Mutating a nanobody against an anti-sigma factor antagonist

The target was an anti-sigma factor antagonist from candidate phyla bacteria: MSTQLSIAFGESPDPAVKVVTLTGEMDEISLETLKNQMDPVLNDSAIKAVIFDLQNLSFINSKGIGYLVAVHTHLAKDHRKLLLARAQEAVMDVISLVGLTSIIPHFESPEKAFQGAL

The starting nanobody, numbered sequentially along its chain, was: QVQLQESGGGLVQAGGSLRLSCAASGITISDSDNAWYRQTPGKQRERIAIIFKDGTIHYVDSVKGRFTISRDDAKNTMYLQMNSLIPEDTAVYYCNLIRWRNGSWETFWGRGTQVTVSS

Backbone model:
């Protein structure tokens, strides 16, 4: 079974805040592409916050969670933020079970996440 | 159609005060985030103050303590009180409304009002 992840880079009202929409499944197979596409964003010091919009993310496993923690840790070194928005029930269940929301805030909408990024 | 109309700009001596207003029509300002930007010639517009829908406020460091953003929902009008003005505050000031709708950001701009601070 092919594991597919589509990554769309969007704008927010502030160029220092990037919205990244993840569609599909986030696991060890799909993560290589995500890491490669995220590297320029994470290494651009003008970007102070990243919002992962998870509305269309149907699945995440422990490798996906590990990546979220790695992105958070990388950004936090320079006082930059990773924020999550709109996780579906199945993804939210995994995120909640591992306690991720205690270190990476989750919001009901990209609008609320944008406010949290400032 | 959304229209934003700034007023209150003008010439003022350094140390003085001005109050800018932004009257909105075609959109309810309490349903949006409301911001003030300014622009000097040759530079990009800079967001200097924002009041979010829930009332939370942010300022850039260069205006903190001197400028106050506020809004009057009954008049559908946003304000910027500018105190202790310095010549570096000389710019065109724009009001801006931001709304998340149908999966994307909608952004609305006024025409701008000139503020000139003389030494």
């Amino acid at each position: 079974m092919s594991t597919q992840l589509s990554i769309a880079f969007g704008e927010s009202p502030d160029p220092a805040v990037k919205v990244v929409t993840l569609t599909g499944e986030m696991d060890e197979i799909s993560l290589e592409t995500l890491k490669n596409q995220m590297d320029p964003v994470l290494n651009d010091s003008a970007i102070k916050a990243v919002i992962f919009d998870l509305q269309n993310l149907s699945f995440i496993n422990s490798k996906g969670i590990g990546y979220l923690v790695a992105v958070h840790t990388h950004l936090a070194k320079d006082h930059r933020k990773l924020l999550l928005a709109r996780a579906q029930e199945a993804v939210m269940d995994v995120i909640s079970l591992v306690g991720l929301t205690s270190i990476i805030p989750h919001f009901e909408s990209p609008e609320k996440a944008f406010q949290g990024a400032l | 159609q959304v229209q934003l109309q700034e007023s209150g700009g003008g010439l003022v001596q350094a140390g003085g005060s001005l109050r800018l207003s932004c009257a909105a029509s075609g959109i309810t300002i309490s349903d949006s985030d409301n911001a003030w930007y300014r622009q000097t010639p040759g530079k990009q517009r800079e967001r200097i103050a924002i009041i979010f829908k829930d009332g939370t406020i942010h300022y850039v460091d260069s205006v903190k303590g001197r400028f106050t953003i506020s809004r009057d929902d009954a008049k559908n009008t946003m304000y910027l009180q500018m105190n202790s003005l310095i010549p570096e505050d000389t710019a065109v000031y724009y009001c801006n409304l931001i709304r998340w709708r149908n999966g994307s950001w909608e952004t609305f701009w006024g025409r701008g009002t000139q503020v000139t601070v003389s030494s």

All structures and effects on binding described here were predicted from computer models of the interface, not measured.

The first trial made D54N in the binder's CDR2, and the variant was predicted to bind far less tightly than the starting design. D54 had formed a hydrogen bond with Q115, on a helix of the target. With asparagine there, the complex could no longer be placed reliably. Asparagine is about the same size and can also hydrogen bond, so the negative charge may have mattered, though there was no trustworthy structure to show how. D54 stayed.

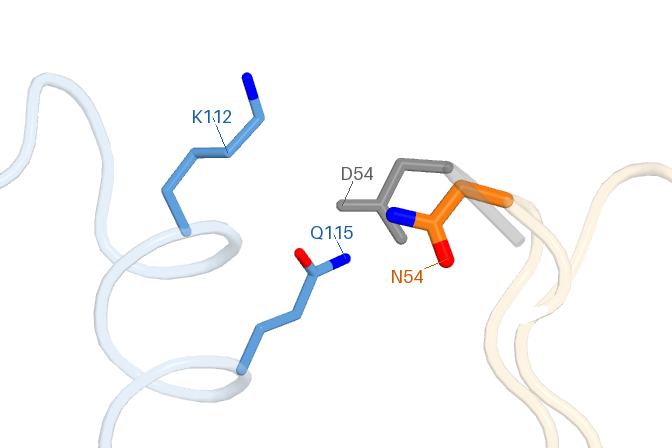
D54N beside target K112 and Q115, with the old side chain in gray, the new one in orange and target residues in blue. In every panel, a dashed line is a polar contact in that particular model; some don't hold up in repeat predictions, and the text doesn't count them.

Engineered into the starting design, F52Q greatly loosened predicted binding. This CDR2 phenylalanine had rested against target F114, Q115 and L118, and the glutamine variant gave no dependable binding geometry. With F114 and L118 offering a greasy surface, a flexible polar amide was probably a poor substitute for a flat hydrophobic ring.

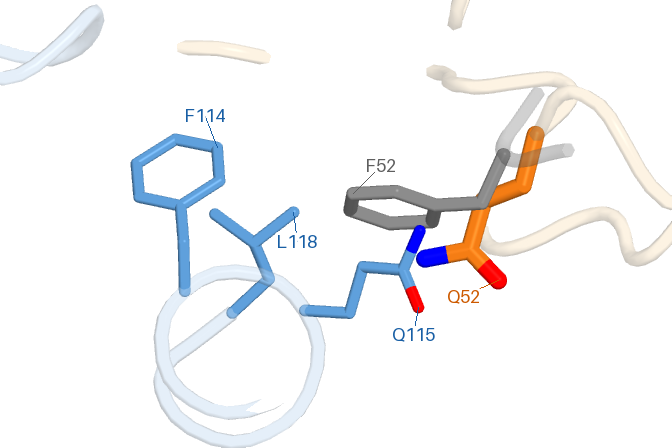
F52Q with target F114, Q115 and L118.

The next trial tried F52E at the same position, and the model said it severely weakened the interface. Again the ring's packing on target F114, Q115 and L118 gave way to an uncertain arrangement. Burying a carboxylate against hydrocarbon is costly, but neutral glutamine had also fared badly, so losing the ring was the simpler explanation for both. The starting design remained the current lead.

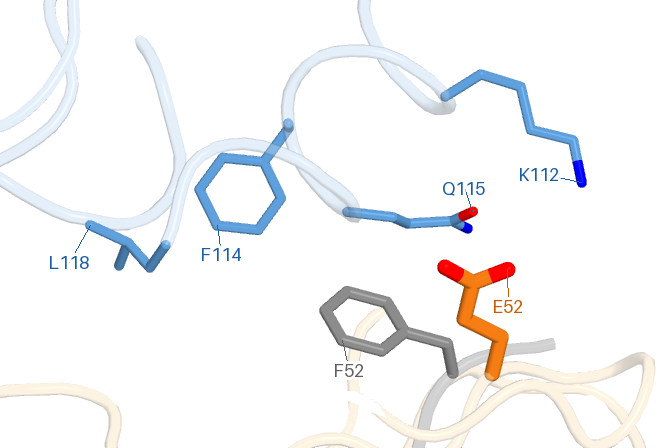
F52E with target K112, F114, Q115 and L118.

When the binder carried W105F, in CDR3, its predicted affinity rose sharply. The tryptophan had touched target S12, P13, P110, E111 and F114. Phenylalanine gave up F114 but kept the others, and also reached E11 and the strand residue V19. Elsewhere, binder I50 came against target F114, and the framework residues Y37 and Q44 met target P15. The smaller ring seemed to fit better between the target's loop and helix, letting more of the nanobody settle onto the surface. This variant became the current lead.

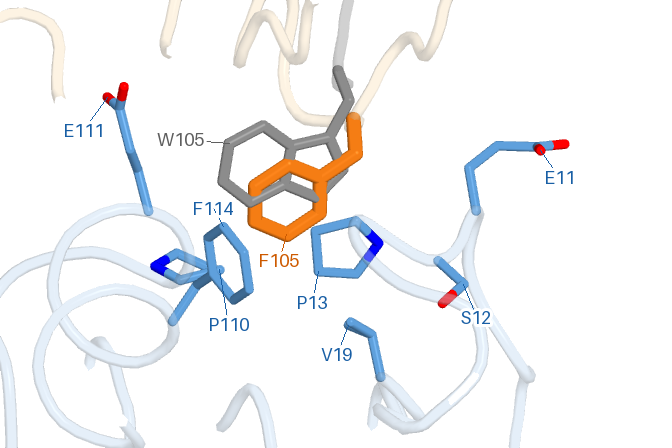
W105F among target E11, S12, P13, V19, P110, E111 and F114.

With W100Y, also in CDR3, computed binding was far down against the current lead. W100 had lain on target P110 and E111, and with tyrosine the model found no convincing way to seat the binder. The broader indole may have helped steady this particular design, but the contacts could not explain so large an effect. The tryptophan was retained.

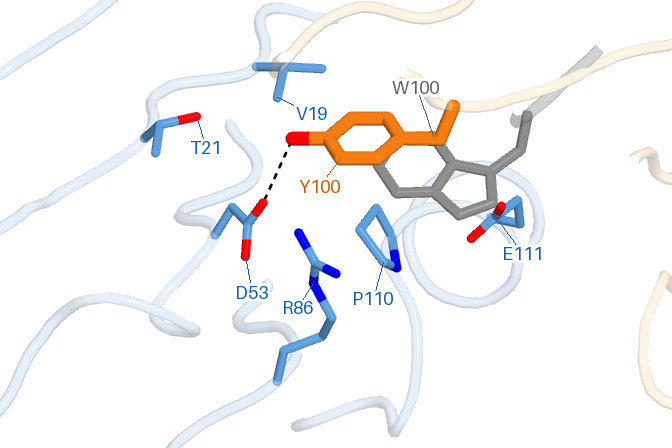
W100Y with target V19, T21, D53, R86, P110 and E111.

Predicted affinity after T56S, in CDR2, was essentially unchanged. The threonine had only grazed target Q115, whereas serine made a hydrogen bond to it. A hydrogen bond at the rim of an interface often just replaces one to water, which may be why it brought no benefit. The current lead kept T56.

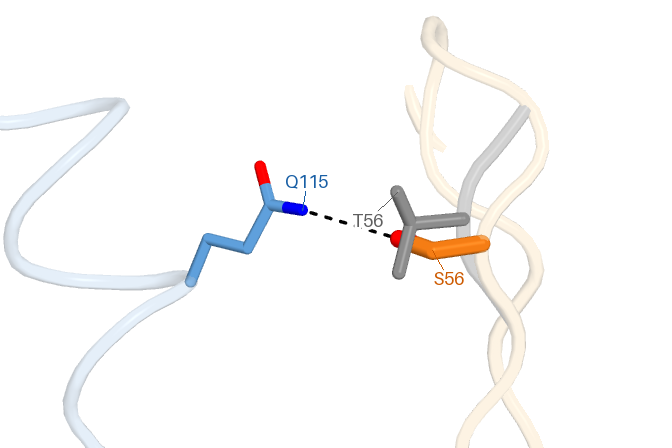
T56S next to target Q115.

The D33H variant, altered in CDR1, was expected to bind more tightly than the current lead. D33 had put a negative charge close to that of target E111. Histidine instead formed a hydrogen bond with E111 and packed against both it and target F114. The gain plausibly came from relieving the repulsion while supplying a ring that suited the acid and its aromatic neighbour alike. W105F/D33H became the current lead.

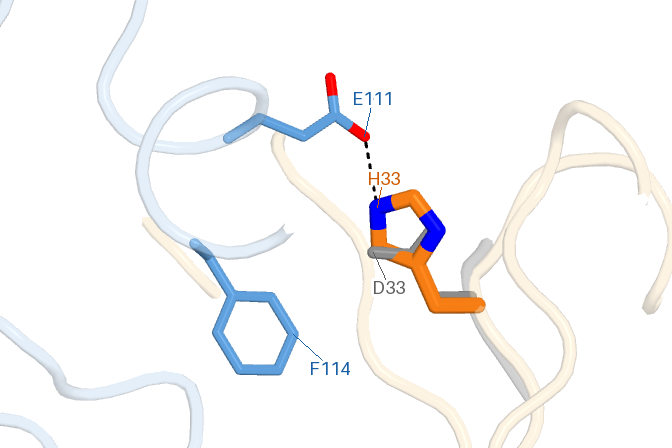
D33H facing target E111 and F114.

Introduced into this lead, F105I loosened predicted binding. F105 had spanned target E11, P13, V19, P110 and E111, but isoleucine touched only E11 and S12. Binder W100 traded its contact with target R86 for one with P13, and binder T107 came away from P13. Isoleucine is hydrophobic enough, but its short, branched shape apparently could not bridge from the loop to the strand and helix. The mutation was dropped.

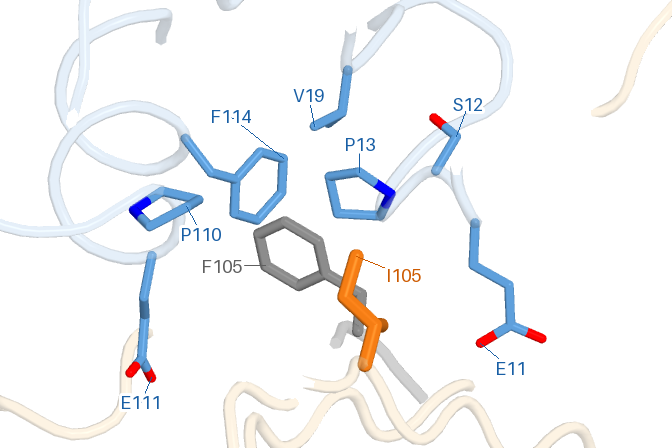
F105I among target E11, S12, P13, V19, P110, E111 and F114.

According to the model, I98T in CDR3 weakened the interface. The isoleucine had sat against target P13 and F114, and threonine held on to P13 alone. Besides shortening the side chain, the mutation brought a hydroxyl up to a nonpolar surface, where it probably had little to replace the water it shed. I98 was kept.

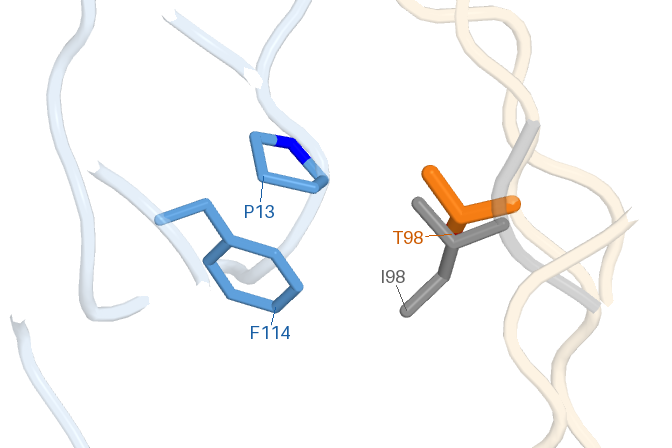
I98T with target P13 and F114.

With I98L instead, the binder's predicted affinity held steady. Leucine covered target P13 and F114 just as isoleucine had, although binder T107 lost touch with P13. The site seemed indifferent to where a hydrophobic side chain of this size branched, and the T107 contact looked dispensable. With nothing gained, the current lead stood.

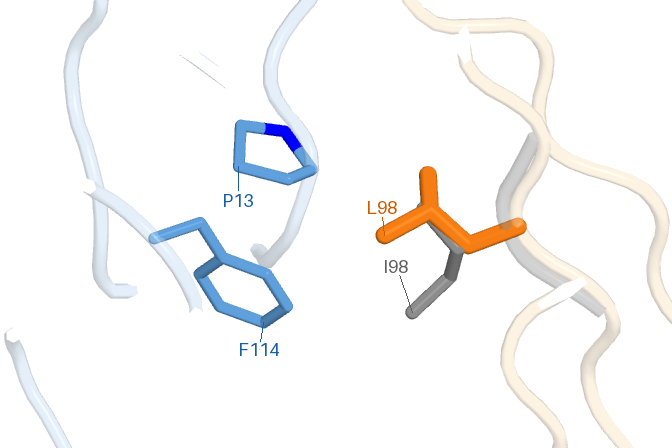
I98L with target P13 and F114.

For T56I, computed binding was flat relative to the current lead. Like threonine, isoleucine merely brushed target Q115. Since neither a smaller polar residue nor a larger hydrophobic one had made an appreciable difference, position 56 probably lay too far out on the edge to contribute much. Threonine stayed in place.

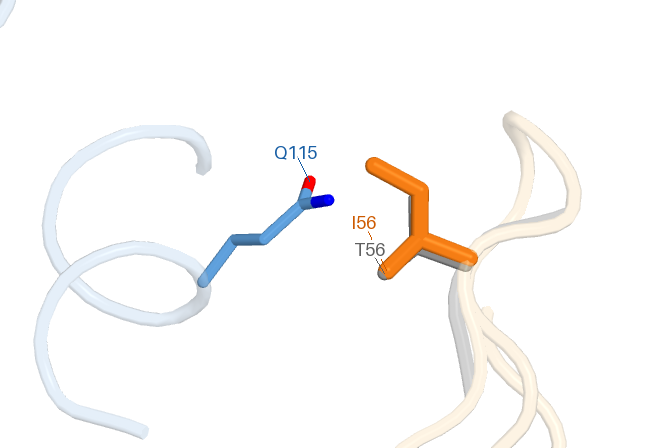
T56I next to target Q115.

Modelled affinity after T107F, in CDR3, was greatly reduced. T107 had touched only target P13, while phenylalanine spread over E11, S12 and P13, and binder Y37 gained a hydrogen bond to the P13 backbone. However, Y37 left target P15, and binder F105 lost E11 and V19. The new ring appeared to compete with F105 for the same stretch of loop, gaining local contact at the expense of a better fit next door. It was not carried forward.

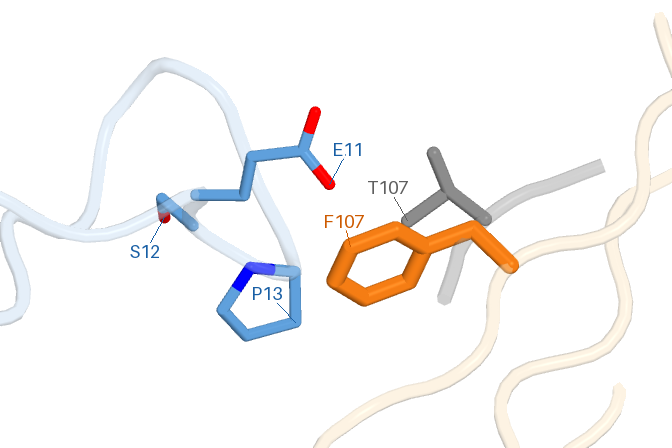
T107F against target E11, S12 and P13.

W100Y was then tried on the lead that now included H33, and this variant was expected to bind about as well as that lead. Tryptophan had been touching target R86, P110 and E111, and tyrosine kept P110 and E111 but let go of R86. The same mutation had been very damaging before D33H. Perhaps the improved pairing with E111 made the complex less reliant on the indole, or perhaps the earlier result reflected uncertainty in placing the binder. The current lead kept W100.

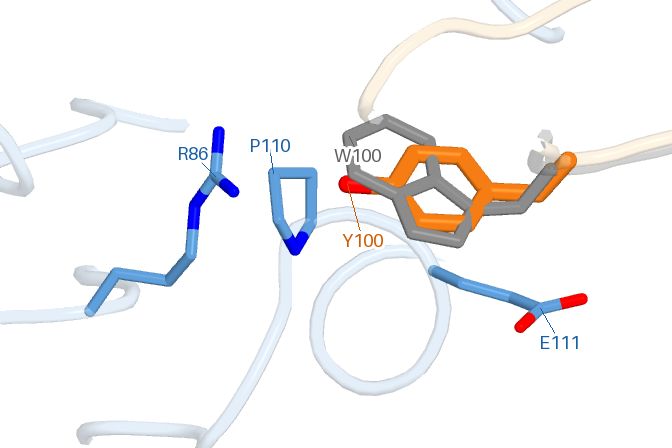
W100Y with target R86, P110 and E111.

Built into the current lead, F105L loosened computed binding. Leucine stayed on the target loop at E11, S12 and P13, without the ring's reach to V19, P110 and E111. Binder W100 shifted from target R86 and P110 toward P13 and F114, binder T107 lost P13, and binder I50 picked up target L118. As with isoleucine, the neighbours rearranged but did not seem to make up for the missing ring, so F105 remained.

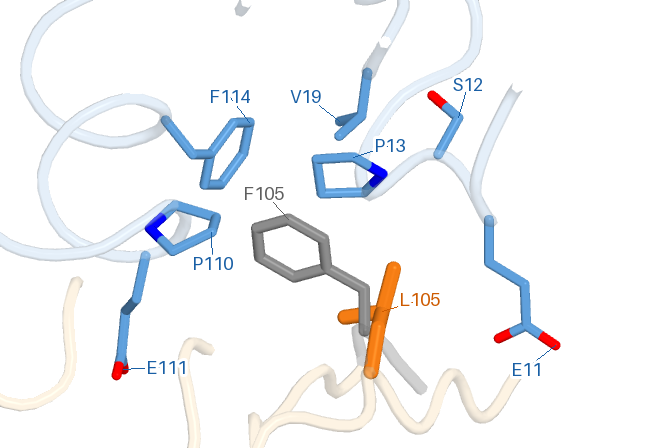
F105L among target E11, S12, P13, V19, P110, E111 and F114.

The model indicated that F105V also weakened the interface. Of the phenylalanine's target partners, valine retained just E11 and P13, and binder W100 again moved off R86 and onto P13 and F114. All the aliphatic replacements had now lost V19, P110 and E111, suggesting that position 105 needed length and a flat face as well as hydrophobicity. The current lead was unchanged.

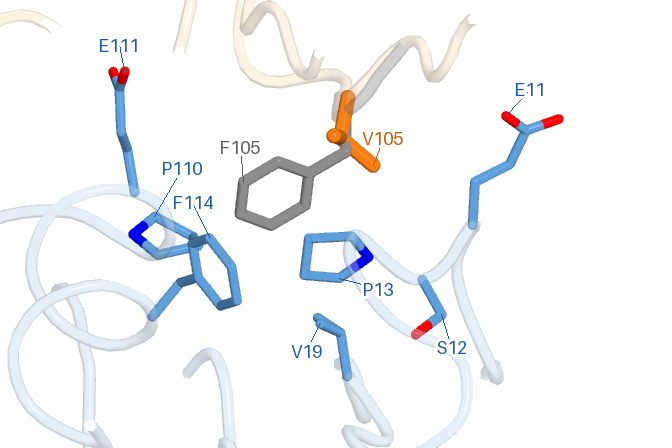
F105V among target E11, S12, P13, V19, P110, E111 and F114.

When the binder carried F105Y, its predicted affinity fell steeply. Tyrosine hydrogen bonded to the backbone of target E11 and S12 and packed on S12 and P13, but it no longer touched V19, P110 or E111. Binder W100 gained target P13 and F114, while I50 and F52 both lost F114 and Y37 lost P15. The added hydroxyl may have drawn the ring toward the loop backbone and out of its nonpolar seat, disturbing packing as far away as CDR2. Phenylalanine was kept.

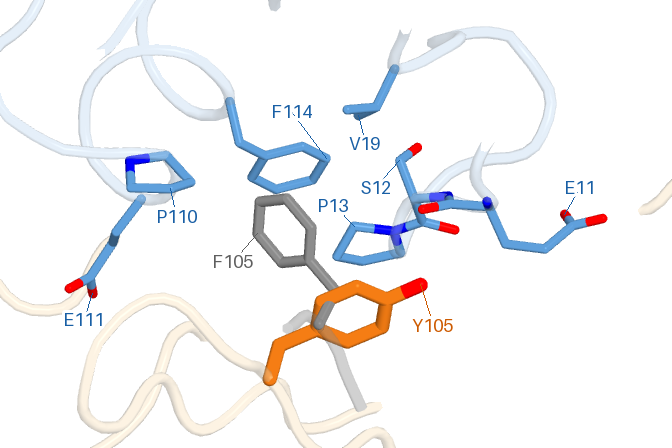
F105Y among target E11, S12, P13, V19, P110, E111 and F114.

With I98V, modelled binding was level with the current lead. Valine kept target P13 and lost F114, while binder T107 exchanged its packing on P13 for a hydrogen bond to the backbone of target S12. Threonine, nearly the same shape as valine, had also lost F114 but had scored a decline. That pointed to its polarity, more than the lost contact, as the likely trouble, although the new T107 bond may have helped the valine variant. I98 stayed.

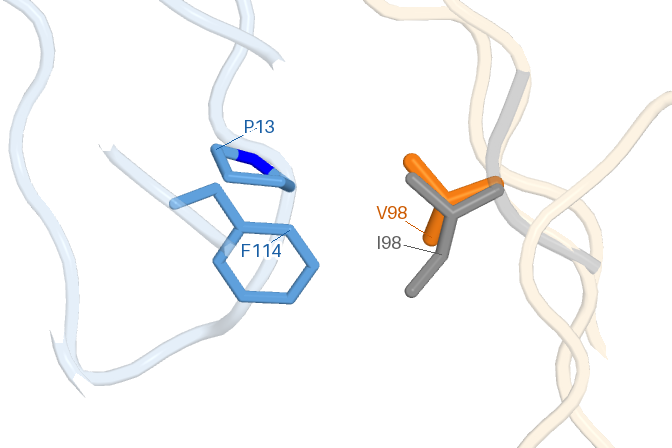
I98V with target P13 and F114.

The best design overall was W105F/D33H, predicted to bind far better than the starting nanobody and modelled with a confident interface: QVQLQESGGGLVQAGGSLRLSCAASGITISDSHNAWYRQTPGKQRERIAIIFKDGTIHYVDSVKGRFTISRDDAKNTMYLQMNSLIPEDTAVYYCNLIRWRNGSFETFWGRGTQVTVSS

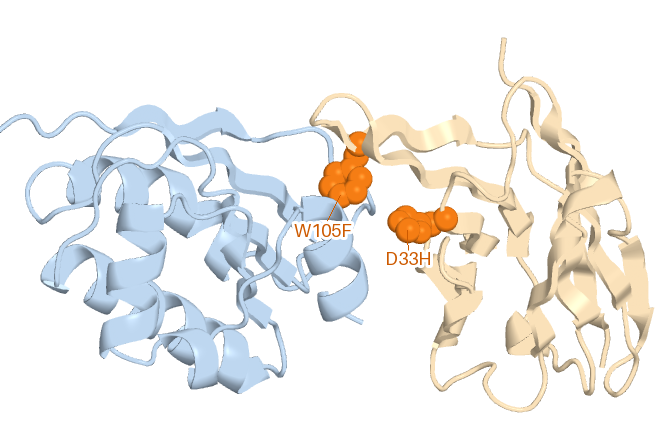
The final complex, with the target in pale blue, the binder in pale orange and the side chains changed by W105F/D33H as orange spheres.

The predictions favor a binder that bridges the target's E11 to P15 loop and the helix bearing P110, E111, F114 and Q115. Phenylalanine best suited binder position 105, reaching both and touching target V19 as well. Aliphatic residues fell short there, tryptophan fitted less well, and tyrosine's hydroxyl was costly. Position 52 favored its hydrophobic ring against target F114 and L118, and position 98 needed a nonpolar side chain by target P13, whether isoleucine, leucine or valine. At position 100 tryptophan was the safer choice, with tyrosine tolerated only in the design carrying H33.

Among the polar positions, the models favor histidine at 33 facing target E111, and aspartate over asparagine at 54 beside target Q115. The final complex also had salt bridges from binder K53 to target E111 and from binder R47 to target D14, though neither was probed by mutation. Position 56 was permissive. The things to avoid appear to be an acid next to E111, polar side chains on the hydrophobic surfaces, and bulk at 107 that crowds F105. Extra hydrogen bonds brought no predicted gain when they lay at the rim or came at the expense of the central packing.